One lysine sets this site apart. In biotin carboxyl carrier proteins it is the residue that carries biotin, and our target was that protein from the acetyl-CoA carboxylase of Saccharopolyspora. The binder was a nanobody, numbered sequentially along its chain. The structures and effects we'll discuss came from a prediction model, and real binding may differ.

Here is the target: MDAQMPGVFYRRPSPEANPFIEPGSVVRPGQTLGLIEVMKTFNEVKADRVCRVSKILLDDGDEVDVGQTMFEVDEP

And here is the starting nanobody: EVQLVESGGGLVQPGGSLRLSCTASGMVFIPGVIGWYRQAPGNQRELAATIIGWGRTEYADSVKGRFTISRDKNTVYLQMNSLKPEDTAVYYCHLRKKLGSYPPDEYWGQGTQVTVSS

The predicted pose of the binder on its target:
Amino acid sequence: MDAQMPGVFYRRPSPEANPFIEPGSVVRPGQTLGLIEVMKTFNEVKADRVCRVSKILLDDGDEVDVGQTMFEVDEP
Amino acid sequence: EVQLVESGGGLVQPGGSLRLSCTASGMVFIPGVIGWYRQAPGNQRELAATIIGWGRTEYADSVKGRFTISRDKNTVYLQMNSLKPEDTAVYYCHLRKKLGSYPPDEYWGQGTQVTVSS
């Protein structure tokens, strides 16, 4: 699952919160997987289908480029 | 509803220090831009310091190296060192949340007076 915009990636809604998802999570369409911050606007990264997130390749504060893989996914 | 409550202002001599606090109520988890604006008499309200996300910080040039913004849970601190008379102002806590194409949510505190004088 690749980034559609460049920016700063976040896995959780705050430093004190649990991440939106963990490796092994089964996600549904519209479910928030992370955030990308672009010029102080926070954009939700949402699943577009049912899948299992096998690996999360980015951490809070990592820069991400358009087309960069953020999540590895497979069939649930 | 979010409310911001400032504290820590006061009167201090030039070269002194103060630590401002801003506690957010009503919302525990806030991905946004939070920080401090200040307004001196006769001036427009201006940015002093902000935290974007978890720890990316921005400072006005006039306060760089003297002010440090930090966050602990729902409380944001502004450590103000080497204070100058020019720092005299009402300091306001400000939170801005901008999520995608949704309209921004903005919240302001009531302000706390900082006076730097001999």

The lysine is the target's K40. In the starting model, the nanobody reached from there along the strand holding F42, across Y10, and out to the loop from R12 to E16. Each mutant was built on the best design so far, which I'll call the working design. Changes always refer to the binder.

## Mutant 1: G32R/G100D

We began with two glycines. G32 in CDR1 grazed the target's F42, and G100 in CDR3 made a backbone hydrogen bond with it. The variant's predicted grip was far looser. No reliable pose emerged, and either larger, charged side chain may have been hard to fit.

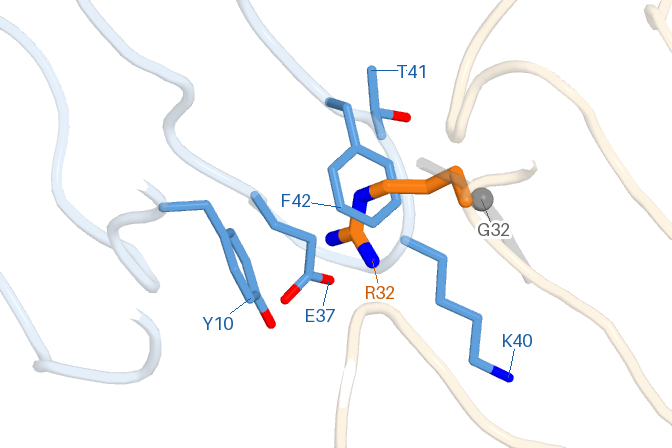
G32R overlaid on the earlier pose near target Y10, K40 and F42, with the old side chain gray, the new one orange and target residues blue. Throughout, dashed lines are the polar contacts of just the one model drawn; the discussion ignores those that don't recur across predictions.

## Mutant 2: G100N

Here only the glycine bonded to the target's F42 changed. The modelled interface was likely worse than the working design's. The placement became uncertain, so contacts couldn't tell us why.

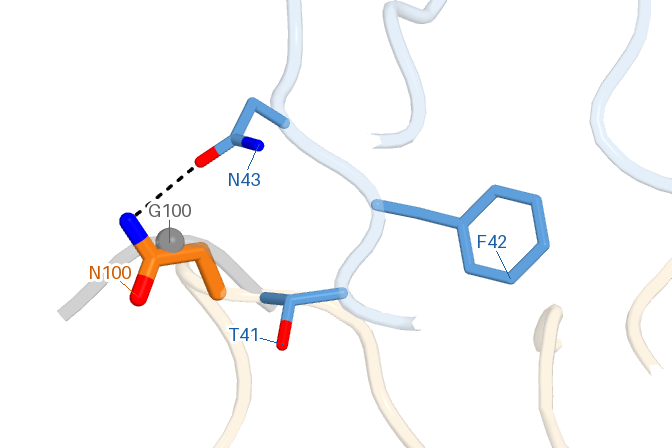
G100N beside target T41, F42 and N43.

## Mutant 3: I52T

I52 in CDR2 lay against the target's E37 and K40. Adding I52T was expected to make binding much weaker. The model found no convincing pose. Threonine is smaller and more polar, and probably covered the carbon stems of those charged residues poorly.

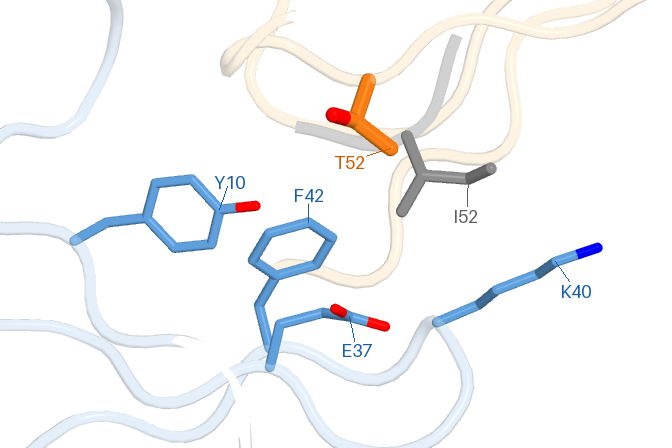
I52T overlaid on the earlier pose near target E37, K40 and F42.

## Mutant 4: V33K/K98L

V33 in CDR1 touched the target's K40, while K98 in CDR3 rested on T41 and paired its backbone with F42. The changes appeared to impair predicted binding severely. The pose was unresolved. Lysine facing lysine could repel, though we can't separate that from K98L.

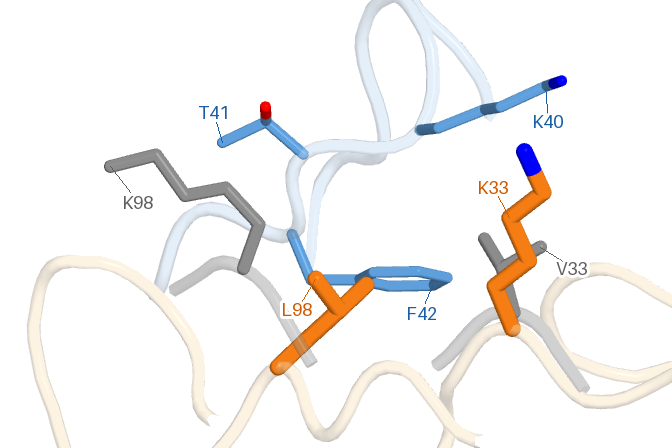
V33K/K98L overlaid on the earlier pose near target K40, T41 and F42.

## Mutant 5: G32F/R56Y/E58Y

G32 skimmed the target's F42, and CDR2's R56 and E58 formed salt bridges with target E37 and K40, respectively. The computed association was strongly disfavored, with no dependable pose. Tyrosines can't replace those charge pairs, and phenylalanine may also have crowded the interface.

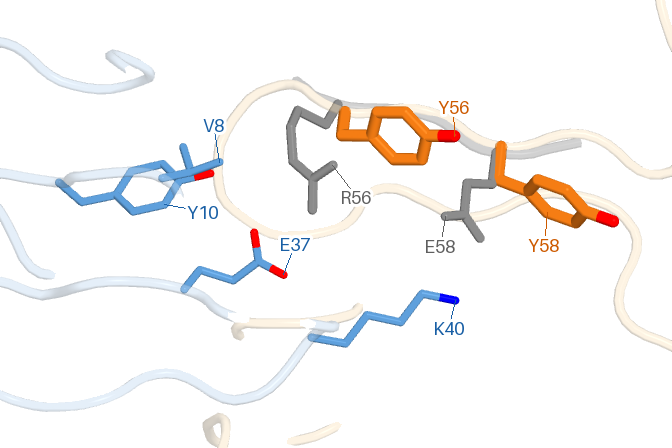
R56Y/E58Y overlaid on the earlier pose near target E37 and K40.

## Mutant 6: I30D/P31Y/G100N

In CDR1, I30 brushed the target's P13 and S14, and P31 sat against P13, L35 and F42. G100 had its backbone bond to F42. This variant's predicted grip was far tighter, and it became the working design.

D30 remained a light contact. Y31 kept L35 and F42 and gained a backbone hydrogen bond with P13, plausibly because tyrosine has the amide hydrogen that proline lacks. N100 kept the F42 bond and added hydrogen bonds to the target's E44, including its backbone. Since G100N alone had fared worse, its value may depend on the CDR1 changes.

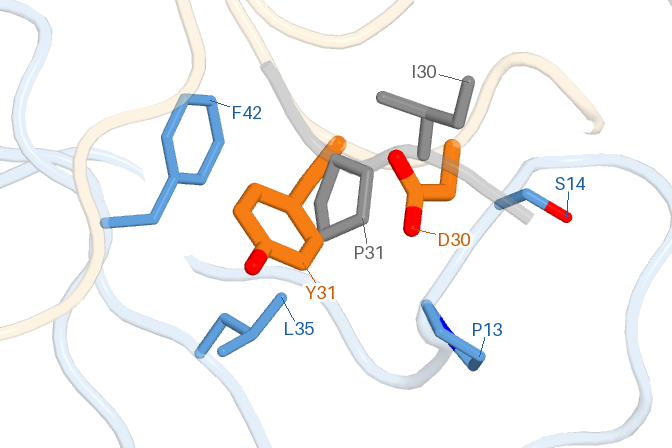
I30D/P31Y beside target P13, S14, L35 and F42.

## Mutant 7: L99F/N100D

In CDR3, L99 leaned on the target's F42 and E44, and N100 hydrogen-bonded to both. The modelled interface was likely far worse, and its geometry was uncertain. Aspartate would face E44 with a like charge and no side-chain donor, although phenylalanine's bulk could also be responsible.

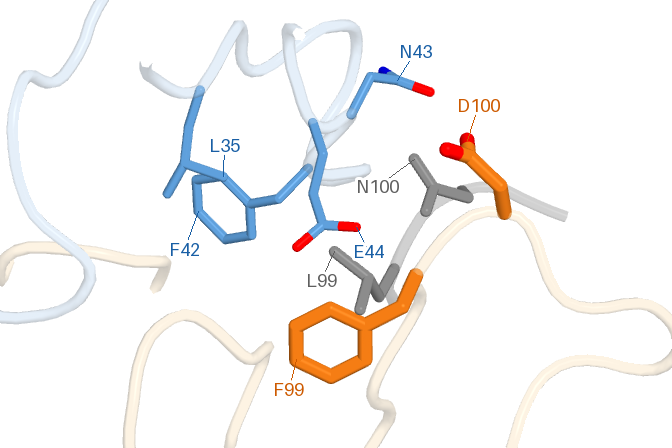
L99F/N100D beside target L35, F42 and E44.

## Mutant 8: R56K/L99F

R56 paired with the target's E37, while L99 contacted F42 and E44. These changes were expected to weaken binding greatly. Again there was no trustworthy pose. L99F was common to both setbacks, but lysine may also have lacked arginine's reach.

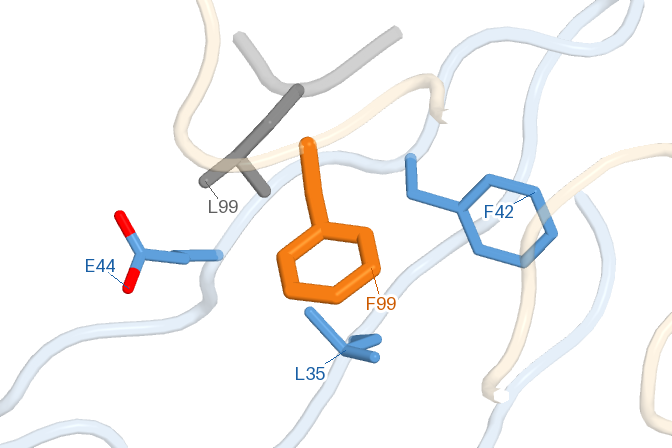
L99F overlaid on the earlier pose near target L35, F42 and E44.

## Mutant 9: G55L

G55 in CDR2 had no lasting contact with the target. G55L appeared to improve predicted binding and was carried forward. Leucine settled against the target's Y10 and D60, and I52 picked up F42, though framework R71 let go of P15. The leucine probably covered surface that glycine had left bare.

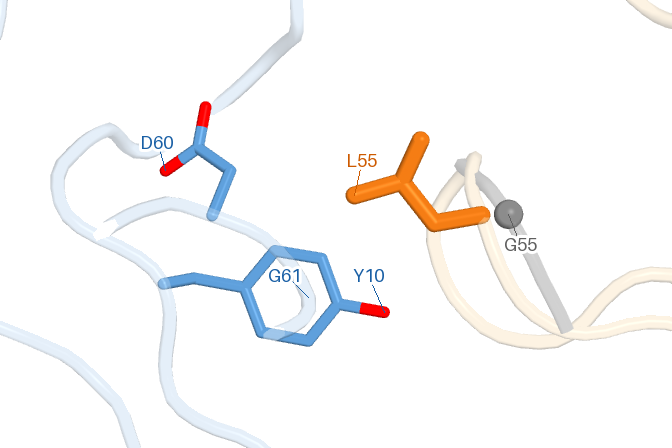
G55L beside target Y10, D60 and G61.

## Mutant 10: G53D

G53 in CDR2 lightly touched the target's Y10 and F42. With aspartate, the computed association was heavily disfavored. No firm pose was found, perhaps because a charged side chain had little room by those rings and the acidic E37.

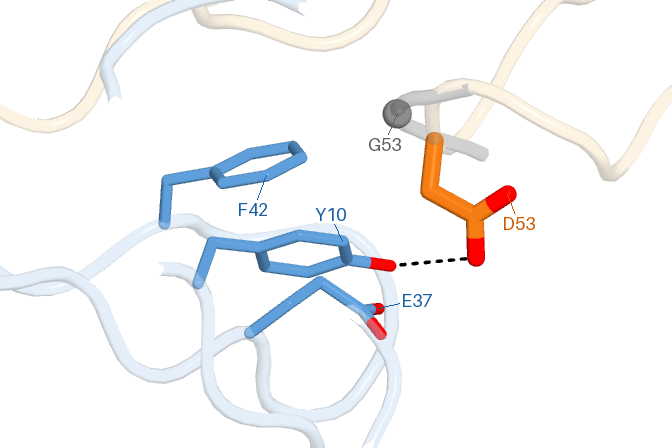
G53D beside target Y10, E37 and F42.

## Mutant 11: G53S/W54R

Next to that same glycine, W54 spread over the target's Y10 and its loop from R12 to P15. The variant's predicted grip was much looser, without a credible pose. Arginine would replace a broad ring with a positive charge near R12, and even serine may have been too large at 53.

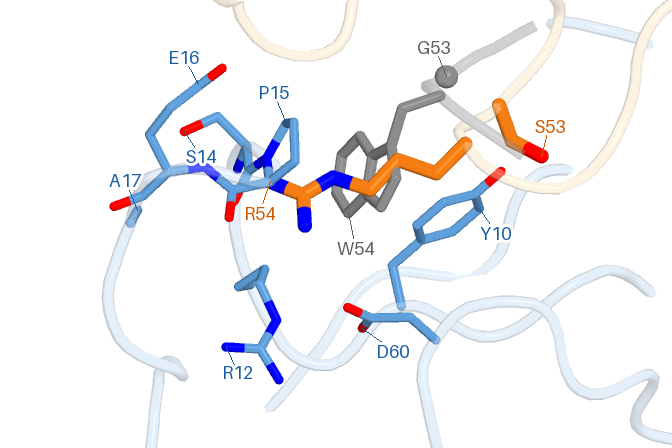
G53S/W54R overlaid on the earlier pose near target Y10, R12, P15 and D60.

## Mutant 12: L55R

L55 rested against the target's Y10 and D60. The modelled interface for L55R was likely far worse than the working design's. Arginine held no stable contact, even with the acidic D60 nearby. I52 lost F42, W54 lost P13, and binder D72 came near the like-charged E16, though R71 regained P15. Glycine had managed without contacts here, so arginine probably unsettled its neighbors as well.

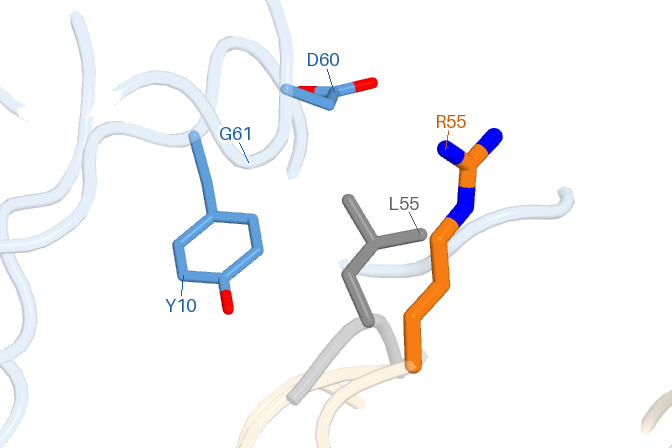
L55R beside target Y10, D60 and G61.

## Mutant 13: D30I

D30 only skimmed the target's P13 and S14. Restoring isoleucine was expected to make binding weaker. I30 pressed against P13, and binder R96 gained a hydrogen bond to K40's backbone, but Y31 lost its bond to P13. Aspartate may have helped by letting its neighbor sit properly.

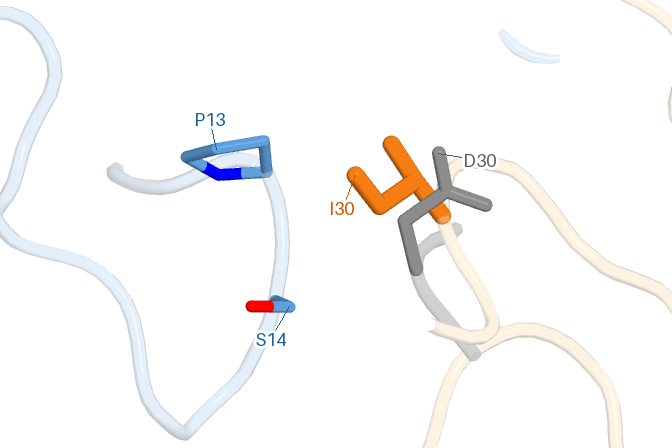
D30I beside target P13 and S14.

## Mutant 14: D30F/L55K/E58D

D30 bordered the target's P13 and S14, L55 covered Y10 and D60, and E58 paired with K40. Together the changes appeared to impair predicted binding badly, leaving the pose undetermined. Bulk at 30, charge at 55 and a shorter acid at 58 were all plausible causes.

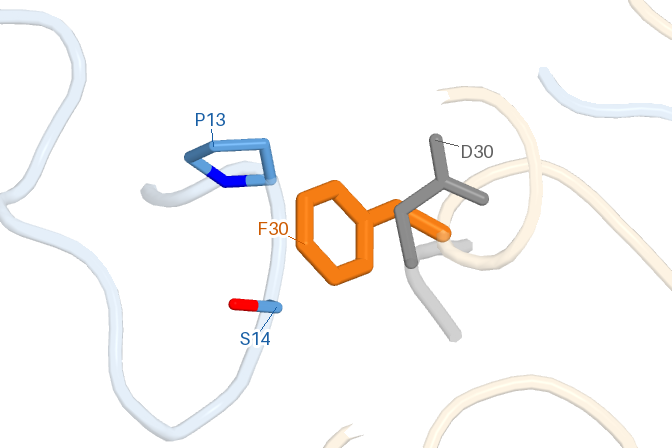
D30F beside target P13 and S14.

## Mutant 15: R96Y/Y102E

In CDR3, R96 just reached the target's K40, and Y102 made no consistent contact. The computed association was favored, so both changes joined the working design. Y96 still only grazed K40, E102 stayed clear, and binder D72 moved near the like-charged E16. These contacts don't explain the gain, though removing a positive charge near K40 might have helped.

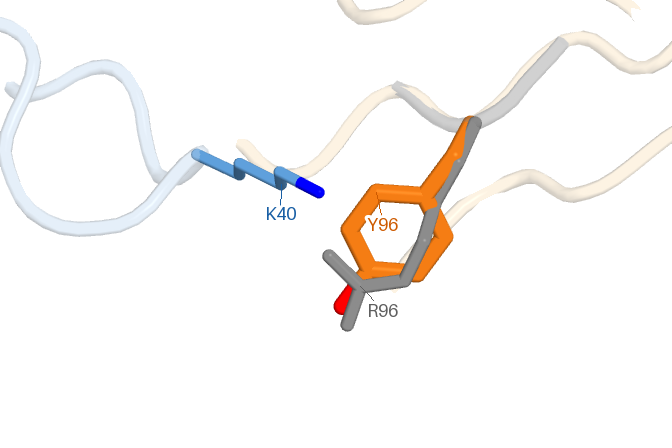
R96Y beside target K40.

## Mutant 16: D30T/I52T/E58S

D30 brushed the target's P13 and S14, and E58 bridged to K40. I52 contacted E37, K40 and F42, with a backbone hydrogen bond to Y10. The variant's predicted grip was far looser.

T30 grazed only P13, T52 hardly reached E37 and F42, and S58 lost the salt bridge. Y31's bond to P13 and both L55 contacts went too. New contacts from R71 to E16, Y96 to K40 and L99 to F42 didn't compensate. Shortening two side chains around K40 probably cost a good deal, consistent with I52T alone.

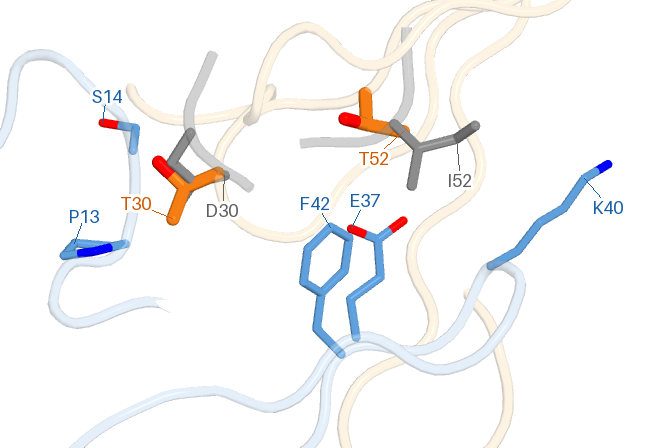
D30T/I52T beside target P13, E37, K40 and F42.

## Mutant 17: Y31F/N100A

Y31 bonded to the target's P13 and lay against L35 and F42, while N100 bonded to F42 and E44. The modelled interface was likely worse, so the working design stayed.

F31 preserved those contacts and sat closer against P13. A100 kept the F42 bond and touched N43, but lost E44. Contact with F42 also passed from I52 to L99. The missing E44 bonds seem the likelier cause, although neither change was tested alone.

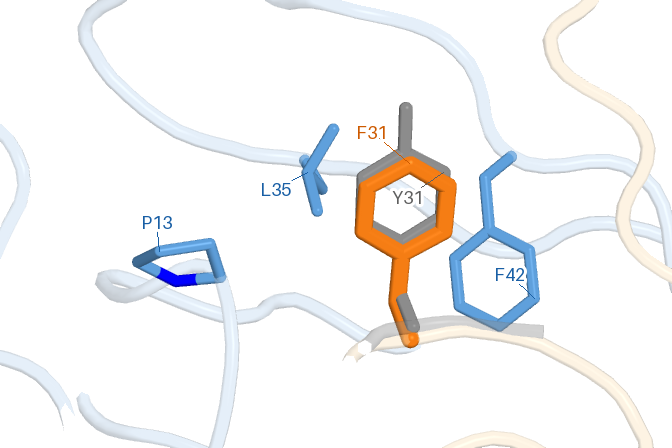
Y31F beside target P13, L35 and F42.

## What the predictions favor

The best design was mutant 15, carrying I30D/P31Y/G55L/R96Y/G100N/Y102E. It had a confidently modelled interface and was predicted to bind far better than the starting nanobody.

Here is its sequence: EVQLVESGGGLVQPGGSLRLSCTASGMVFDYGVIGWYRQAPGNQRELAATIIGWLRTEYADSVKGRFTISRDKNTVYLQMNSLKPEDTAVYYCHLYKKLNSEPPDEYWGQGTQVTVSS

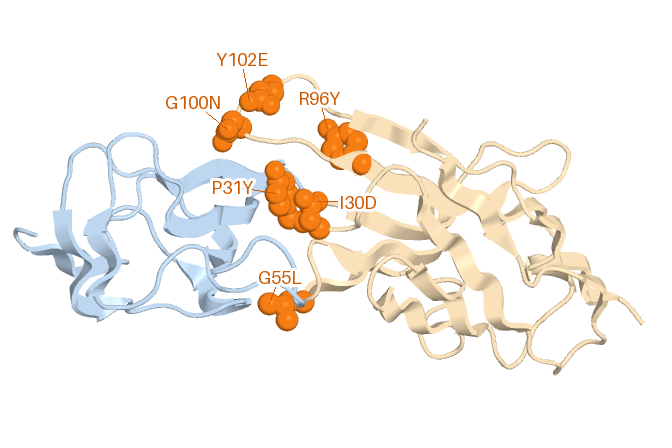
The final complex, with the target pale blue, the binder pale orange and side chains that differ from the start as orange spheres.

So what did this target want? Around its K40 and E37, the predictions favored nonpolar cover from binder V33 and I52, with E58 and R56 supplying opposite charges. Over the target's Y10, D60 and proline-rich loop, they favored the broad ring of W54 and the uncharged L55. They also favored backbone pairing, from K98 and N100 to target F42 and from Y31 to P13. Y31's ring covered L35 and F42, D30 seemed to support it, and N100's neutral amide suited E44 once those two were in place.

The predictions argued against threonine at binder position 52, aspartate at 53 and arginine at 55. Less certainly, because other changes came along, they discouraged bulk at 32 and 99, aspartate at 100, lysine at 33, and giving up W54 or either salt bridge.